An aspartate juts from a loop of lactoylglutathione lyase from Methanocorpusculum, right beside strands lined with hydrophobic side chains. Loop and strands together form the site for a designed nanobody.

Target: MQFRMIHNNINVLDLNRSMNFYAEALGLFEVKRIVPESGDVTIVFLGDGRSDHKLELTQITGRTEPYEPGDNGRHLAFSTDDFHRSLEKHQKMGCVKSVNKASGFYYLEDPDGYTVEILPIGRG

Starting nanobody: QLQLVESGGGLVQAGGSMRLSCAASRNTYNFLVGWHRQAPGKQRELVAKIFREGTEYADSVKGRFTISRDNTKNTVYLQMNSLKVEDTAVYYCAAFDLETYGQYWGQGTQVTVSS

In silico complex, binder last:
């Protein structure tokens, strides 16, 4: 019996804002969209064009109250082939949450407060 | 794979109250569940929706209607207070499965508010 990771979901208040963030910060792009006839939700899947895993963004129509990311510390990790240039880029964007120089990684914060981890290739 | 059955509609005088029930064939905690309504000659409109602990309401019903869930009975309720003639419509329960992306509708229940 085999299992495969295929996607994870985050709920977002503003789908276009989140899509713009992930496109600019990480080069992710829309690969699938679901809009039920009810109009109660819009779902977008973002891909990186390299892996099968997708980041699912869910916008519940009309919701204005912020989501709470939780207290257990969850994050999605990405590797990069140019760690120093990516850090400089993300610092200029103003989305770096923290840098761990001793361990060689850093965190981003997305528009809804979700944590993204950035690592050099060969880590993780 | 999800069946929804609405009940609780009928005739009520303006100013009155009524509770609609949406009985689901299984637990809907991970579904986005909503009440929609359609008056004659009008487009179907959202009334209220619930996803886990979060609720949203149309402006026209805020303060008068309350959506709630009883997971032990697999039932979502719409409590309607201070009813107005303009609340007259067929009320539909809808559920969207965030895991399979299936959309499900009940058959509707008529609510008629008389002056």
């Amino acid at each position: 019996m085999q299992f495969r990771m295929i996607h994870n979901n985050i709920n977002v208040l503003d789908l276009n804002r989140s899509m713009n963030f992930y496109a600019e910060a990480l080069g992710l792009f829309e690969v699938k969209r679901i809009v039920p006839e009810s109009g109660d939700v819009t779902i977008v899947f973002l891909g990186d064009g390299r892996s099968d895993h997708k980041l699912e963004l869910t916008q519940i129509t009309g919701r204005t109250e912020p989501y709470e990311p939780g207290d257990n510390g969850r994050h999605l990790a990405f590797s990069t082939d140019d760690f120093h240039r990516s850090l400089e880029k993300h610092q200029k964007m103003g989305c770096v949450k923290s840098v761990n120089k001793a361990s060689g990684f850093y965190y981003l914060e997305d528009p809804d407060g979700y944590t993204v981890e950035i690592l050099p290739i060969g880590r993780g | 794979q999800l069946q929804l059955v609405e009940s609780g509609g009928g005739l009520v005088q303006a100013g009155g109250s009524m509770r609609l029930s949406c009985a689901a064939s299984r637990n809907t905690y991970n579904f986005l569940v909503g009440w929609h309504r359609q008056a004659p000659g009008k487009q179907r409109e959202l009334v209220a929706k619930i996803f886990r602990e979060g609720t949203e309401y149309a402006d026209s019903v805020k303060g008068r209607f309350t959506i709630s869930r009883d997971n032990t009975k697999n039932t979502v309720y719409l409590q309607m207070n201070s009813l107005k003639v303009e609340d007259t419509a067929v009320y539909y329960c809808a559920a969207f499965d965030l895991e399979t992306y299936g959309q499900y509708w009940g058959q509707g229940t008529q609510v008629t508010v008389s002056s």

All structures and changes in binding here come from prediction, with nothing measured. Numbering runs sequentially along each chain, without an antibody scheme. Mutated residues are always the nanobody's, and the residues they touch are the target's.

The first mutant changes lysine 49 to alanine and phenylalanine 96 to tyrosine. Lys49, in CDR2, forms a salt bridge with that aspartate, Asp40, while Phe96, in CDR3, rests against Pro36, Val41 and Ile43. The mutant is far inferior by the score and has no reliable pose. Either the lost charge or a hydroxyl in a greasy patch could be responsible.

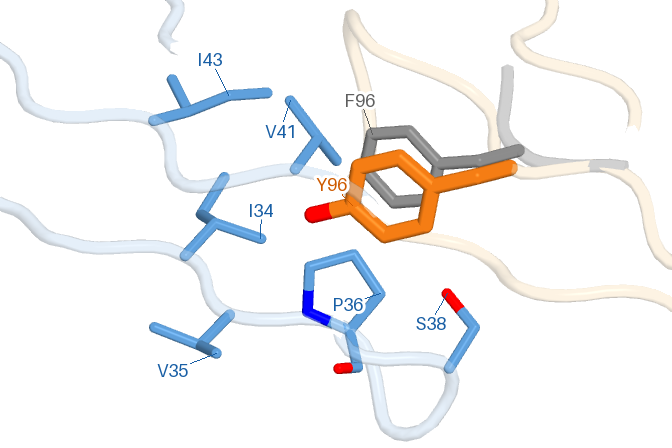
Phenylalanine 96 to tyrosine, overlaid on the earlier pose, with the old side chain gray, the new one orange and target residues including Pro36, Val41 and Ile43 blue. Here and below, any dashes link polar atoms that lie close in one sampled model; the text counts only contacts that most of the models share.

Next come phenylalanine 51 to valine, glutamate 56 to arginine, tyrosine 101 to phenylalanine and glutamine 103 to tyrosine. In CDR2, Phe51 touches Ile60 and the nanobody's Glu56 touches Arg63. In CDR3, Tyr101 hydrogen bonds to the target's own Glu56, and Gln103 to Ser38. By the score this is far inferior. Its placement is uncertain, perhaps because both hydrogen bonds are disturbed.

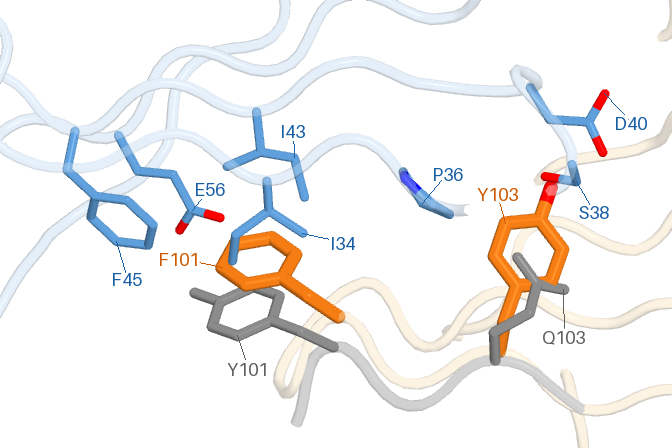
Tyrosine 101 to phenylalanine and glutamine 103 to tyrosine, overlaid near target Ser38, Phe45 and Glu56.

Another mutant combines leucine 32 to tyrosine, lysine 49 to asparagine, glutamate 56 to glutamine and phenylalanine 96 to isoleucine. Leu32, in CDR1, lies against Asp40 and Val41, sharing partners with Lys49 and Phe96. The combination scores as far inferior, without a dependable pose. Reshaping three neighboring contacts may be too much.

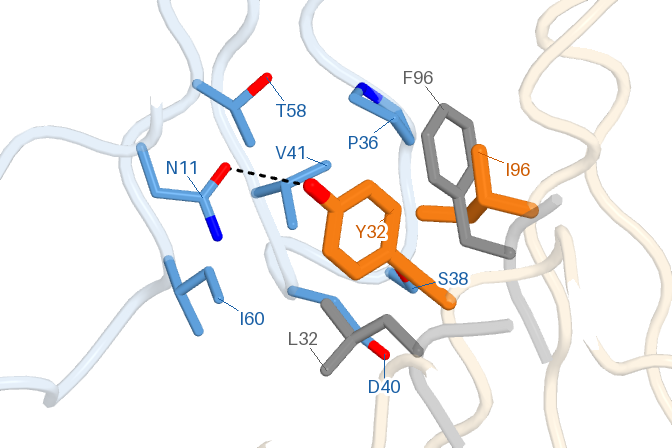
Leucine 32 to tyrosine and phenylalanine 96 to isoleucine, near target Pro36, Asp40 and Val41.

Glutamate 56 to arginine and glutamine 103 to tyrosine return, joined by leucine 98 to valine and tyrosine 101 to asparagine. Leu98, in CDR3, only grazes the strands, whereas Tyr101 covers Ile34, Ile43 and Phe45. The result is far inferior by the score and cannot be placed reliably. Small, polar asparagine probably substitutes poorly for that ring.

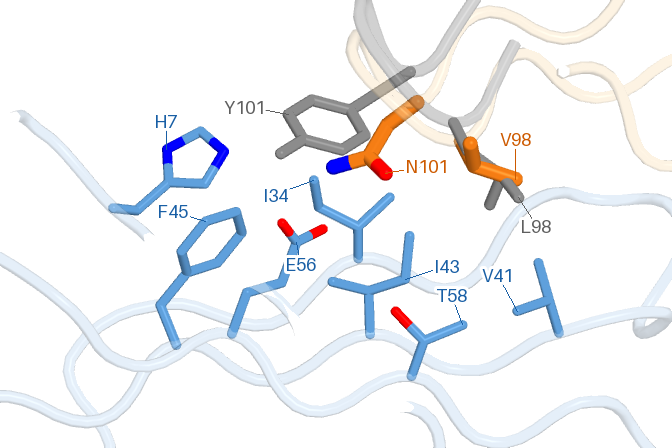
Tyrosine 101 to asparagine and leucine 98 to valine, overlaid near target Ile34, Ile43 and Phe45.

Lysine 49 to tyrosine comes alone. Besides its salt bridge, the lysine hydrogen bonds to the backbone of Asp40 and Thr61 and touches Ile60. The mutant is inferior by the score, with no clear pose. A neutral ring presumably cannot replace an ammonium group that serves several partners at once.

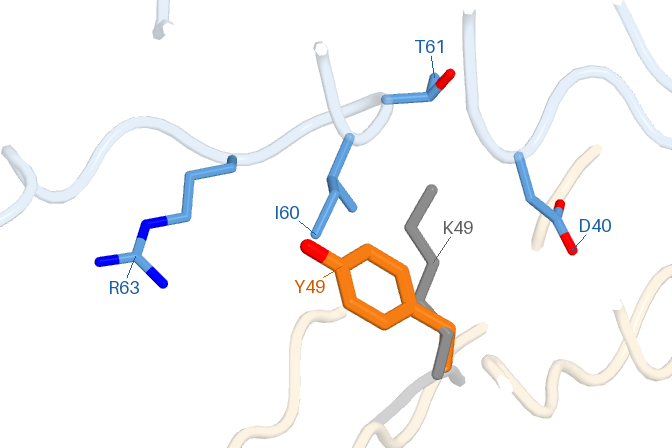
Lysine 49 to tyrosine, near target Asp40, Ile60 and Thr61.

Glutamate 56 to isoleucine replaces a side chain that leans on Arg63 without forming a salt bridge. It is far superior by the score and becomes the best design so far. Ile56 contacts both Gly62 and Arg63, suggesting that this loop suits nonpolar packing. An arginine offers a stretch of hydrocarbon as well as a charge.

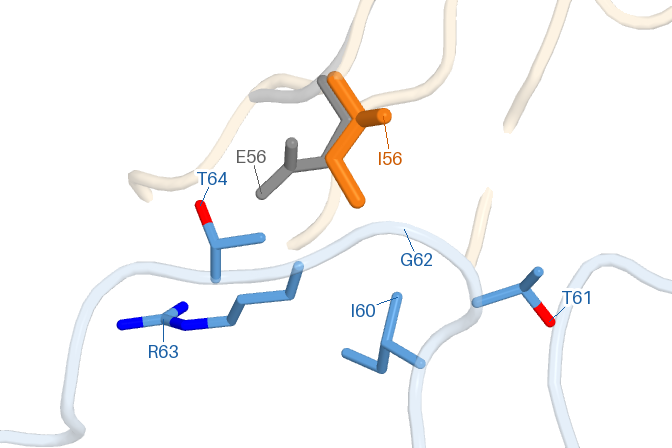
Glutamate 56 to isoleucine, near target Gly62 and Arg63.

With Ile56 carried forward, phenylalanine 96 to valine shrinks the side chain over Pro36, Val41 and Ile43. The score rates it far inferior. Valine keeps the first two contacts but loses Ile43, and new contacts from the nanobody's Leu98 and Gln103 do not compensate. The ring's reach seems to matter.

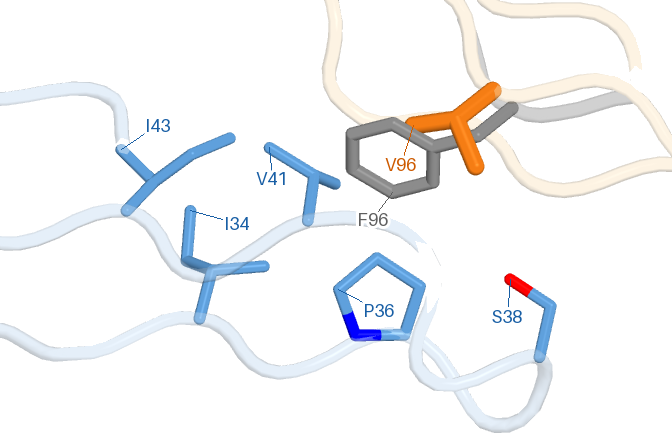
Phenylalanine 96 to valine, near target Pro36, Val41 and Ile43.

Leucine 32 to isoleucine, phenylalanine 51 to leucine, phenylalanine 96 to serine and tyrosine 101 to threonine alter residues covering Val41, Ile43, Ile60 and their neighbors. This mutant is far inferior by the score and lacks a trustworthy pose. Two small polar residues in CDR3 would likely leave the hydrophobic strands uncovered.

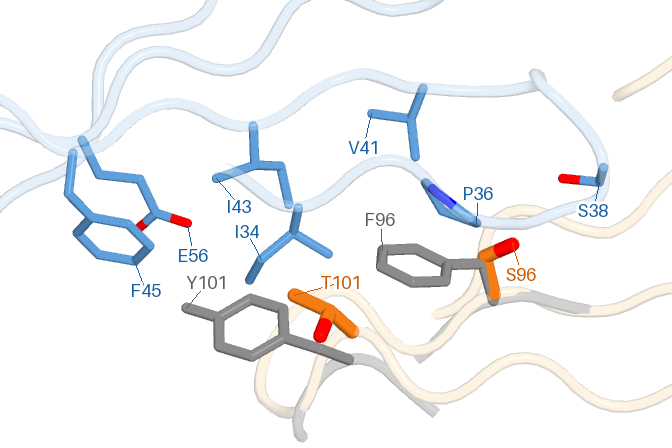
Tyrosine 101 to threonine and phenylalanine 96 to serine, overlaid near target Ile34, Val41 and Ile43.

The next mutant carries threonine 28 to valine, phenylalanine 51 to valine, isoleucine 56 to glutamate and tyrosine 101 to histidine. Thr28, in CDR1, has no stable partner, while the others touch Ile60, the Arg63 loop and the Phe45 patch. It proves far inferior by the score, its pose unresolved. Undoing Ile56 plausibly contributes.

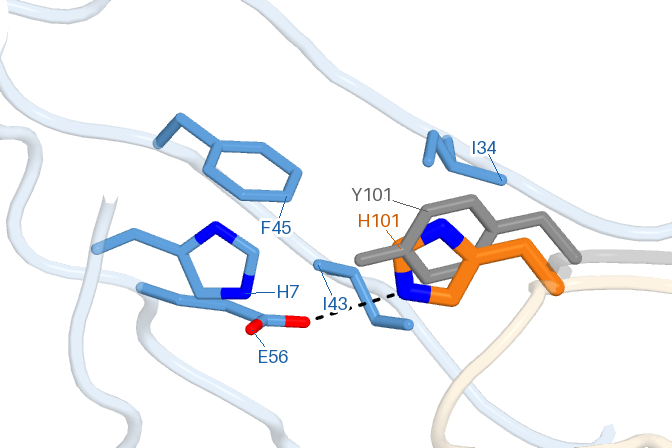
Tyrosine 101 to histidine, near target Ile43, Phe45 and Glu56.

Phenylalanine 96 to valine is now paired with glutamine 103 to tryptophan, changing the ring over Ile43 and a hydrogen bond partner of Ser38. By the score the pair is far inferior, and no firm pose emerges. Valine is costly alone, and tryptophan evidently does not rescue it.

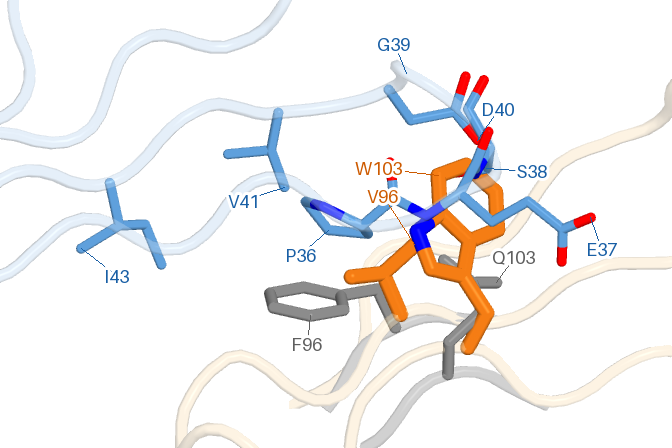
Phenylalanine 96 to valine and glutamine 103 to tryptophan, overlaid near target Pro36, Ser38 and Ile43.

Leucine 32 to isoleucine and isoleucine 56 to aspartate accompany aspartate 97 to serine and threonine 100 to serine. The first two positions touch the Asp40 and Arg63 loops, while the CDR3 pair makes no lasting contact. The mutant is inferior by the score. Ile32 meets Val41 and Ile60, Asp56 only skims its loop, and Lys49 settles against Thr61 but loses both bonds to Asp40. Either weakened loop contact could explain the decline.

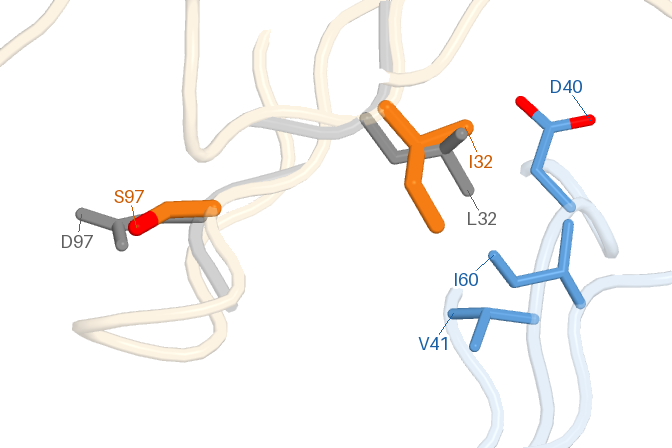
Leucine 32 to isoleucine and aspartate 97 to serine, with target Asp40, Val41 and Ile60.

Leucine 32 to tryptophan enlarges the residue against Asp40 and Val41. It scores as far inferior, with no convincing placement. The double ring is probably too bulky for this spot.

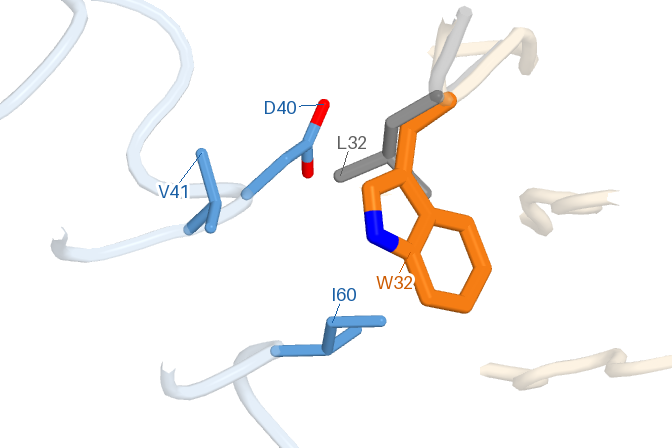
Leucine 32 to tryptophan, overlaid near target Asp40, Val41 and Ile60.

Leucine 32 to isoleucine appears again, with glutamine 103 to glutamate. The leucine touches Asp40 and Val41, and the glutamine bonds to Ser38. This pair is superior by the score, and both mutations are kept. Ile32 trades Asp40 for Ile60. Glu103 retains the Ser38 bond, adds hydrogen bonds to the backbone of Glu37 and Ser38, and nestles against Pro36. A carboxylate accepts bonds from backbone amides well, which may outweigh repulsion from Glu37 and Asp40, though neither mutation is tested alone.

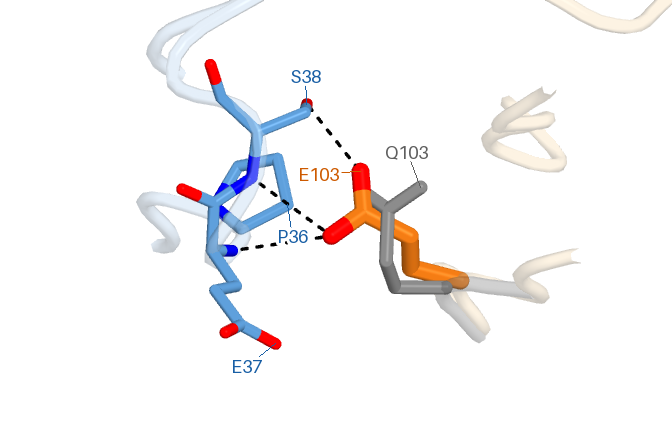
Glutamine 103 to glutamate, near target Pro36, Glu37 and Ser38.

Phenylalanine 51 to valine and isoleucine 56 to asparagine change the CDR2 contacts with Ile60, Gly62 and Arg63. By the score this is inferior to the best design so far. Val51 loses touch with the target, and Asn56 bonds to the backbone of Gly62 but gives up Arg63. One hydrogen bond apparently does not repay the lost packing.

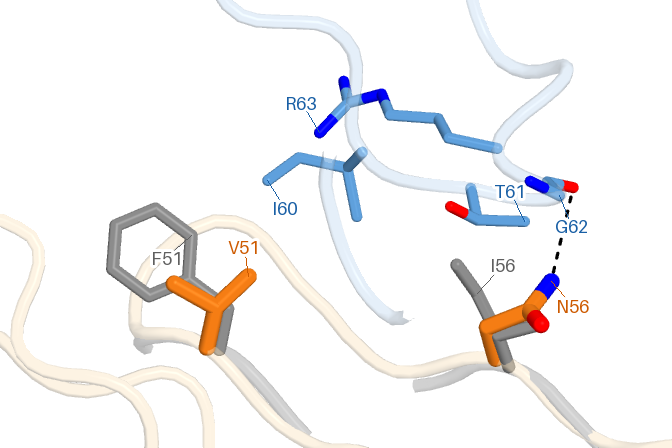
Isoleucine 56 to asparagine and phenylalanine 51 to valine, near target Ile60, Gly62 and Arg63.

Lysine 49 to glutamate, phenylalanine 51 to lysine, isoleucine 56 to histidine and tyrosine 101 to threonine replace partners of Asp40, Ile60, Arg63 and Phe45. The mutant is far inferior by the score, with no settled pose. Glutamate would probably repel Asp40, compounding the loss of hydrophobic side chains.

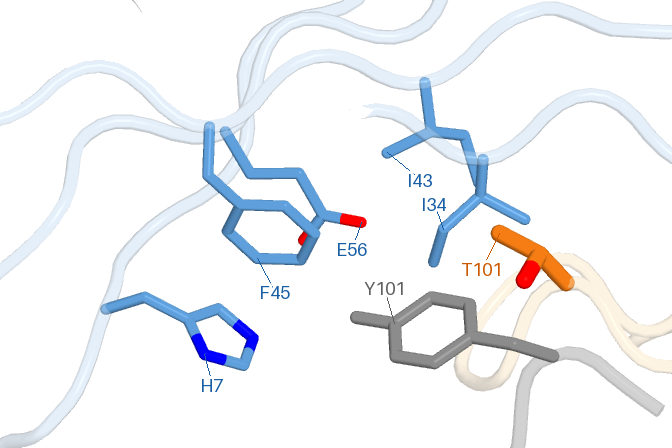
Tyrosine 101 to threonine, overlaid near target Ile34, Phe45 and Glu56.

Phenylalanine 31 to leucine, isoleucine 32 to leucine, phenylalanine 51 to aspartate and leucine 98 to phenylalanine arrive together. Phe31, in CDR1, has no regular partner, Ile32 and Phe51 both touch Ile60, and Leu98 brushes Ile43 and Thr58. The mutant is superior by the score, and all four carry forward. Phe98 now lies on Ile43 and Ile60, Asp51 hardly reaches Ile60, and Leu32 regains Asp40. The nanobody's unchanged Glu53 also gains a backbone hydrogen bond with Arg63 and contact with Tyr67. The new ring may take over from Phe51, but the credit cannot be divided.

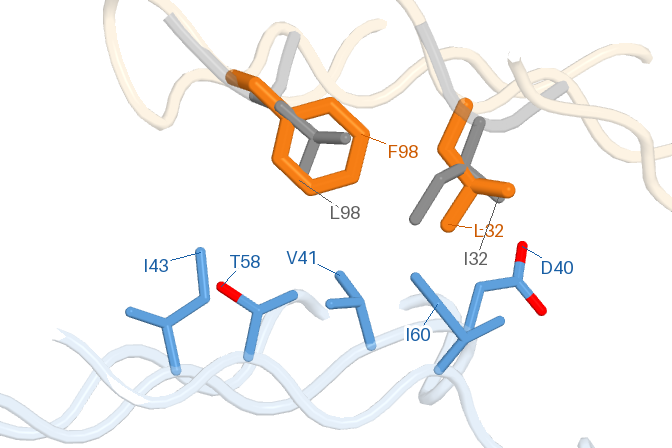
Isoleucine 32 to leucine and leucine 98 to phenylalanine, near target Val41, Ile43 and Ile60.

Lysine 49 to glycine, glutamate 53 to tyrosine, tyrosine 101 to isoleucine and glutamate 103 to isoleucine replace partners of the target's Asp40, Tyr67, Glu56 and Ser38, respectively. The score marks this far inferior, and its pose is uncertain. Removing so many polar bonds is the likely cause.

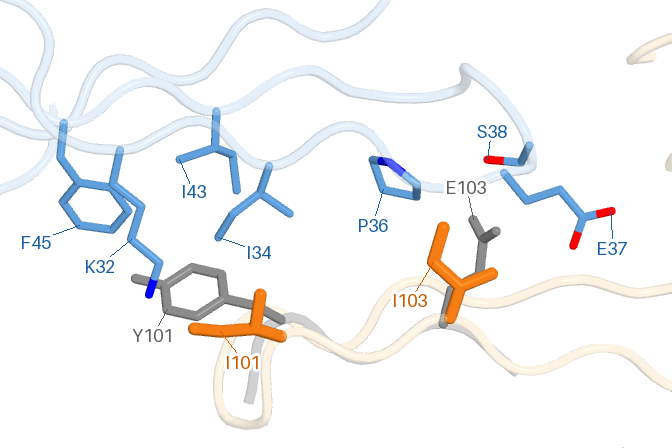
Glutamate 103 to isoleucine and tyrosine 101 to isoleucine, overlaid near target Glu37, Ser38 and Phe45.

Glutamate 53 to aspartate shortens the CDR2 residue that meets Arg63 and Tyr67. It is about level by the score and is not kept. Asp53 hydrogen bonds to Asn11 instead, seemingly an even trade.

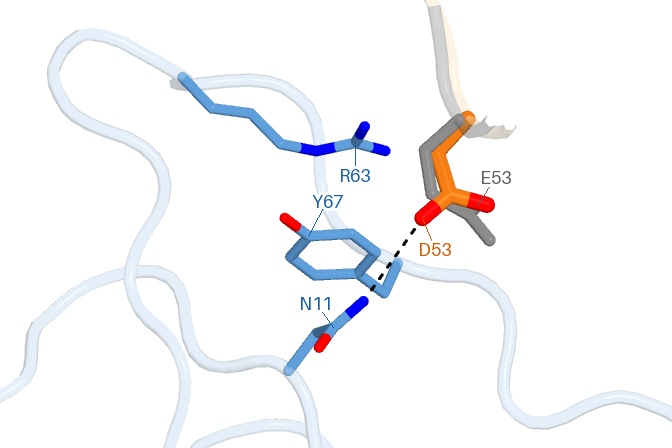
Glutamate 53 to aspartate, near target Asn11, Arg63 and Tyr67.

The best design overall therefore differs from the start by Leu31, Asp51, Ile56, Phe98 and Glu103. It is far superior to the start by the score, with a confidently predicted interface.

Final nanobody: QLQLVESGGGLVQAGGSMRLSCAASRNTYNLLVGWHRQAPGKQRELVAKIDREGTIYADSVKGRFTISRDNTKNTVYLQMNSLKVEDTAVYYCAAFDFETYGEYWGQGTQVTVSS

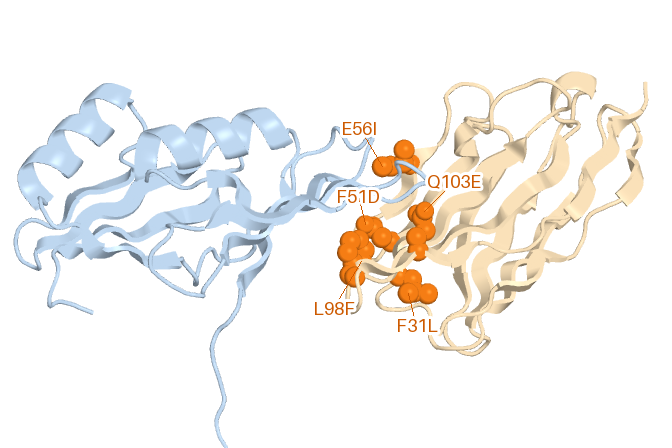
The final complex, with the target pale blue, the nanobody pale orange and side chains that differ from the start as orange spheres.

The predictions favor aromatic rings at nanobody positions 96 and 101, and probably 98, over the target's hydrophobic strands. At the acidic loop they favor Lys49 against Asp40, a medium aliphatic residue at 32 and, tentatively, Glu103 bonding to the backbone, alongside framework contacts from the nanobody's His36, Arg44 and Trp105. Position 56 does best with nonpolar isoleucine against Gly62 and Arg63, while 53 accepts either acid. They argue against replacing Lys49, shrinking the CDR3 rings, crowding position 32 or returning an acid to position 56.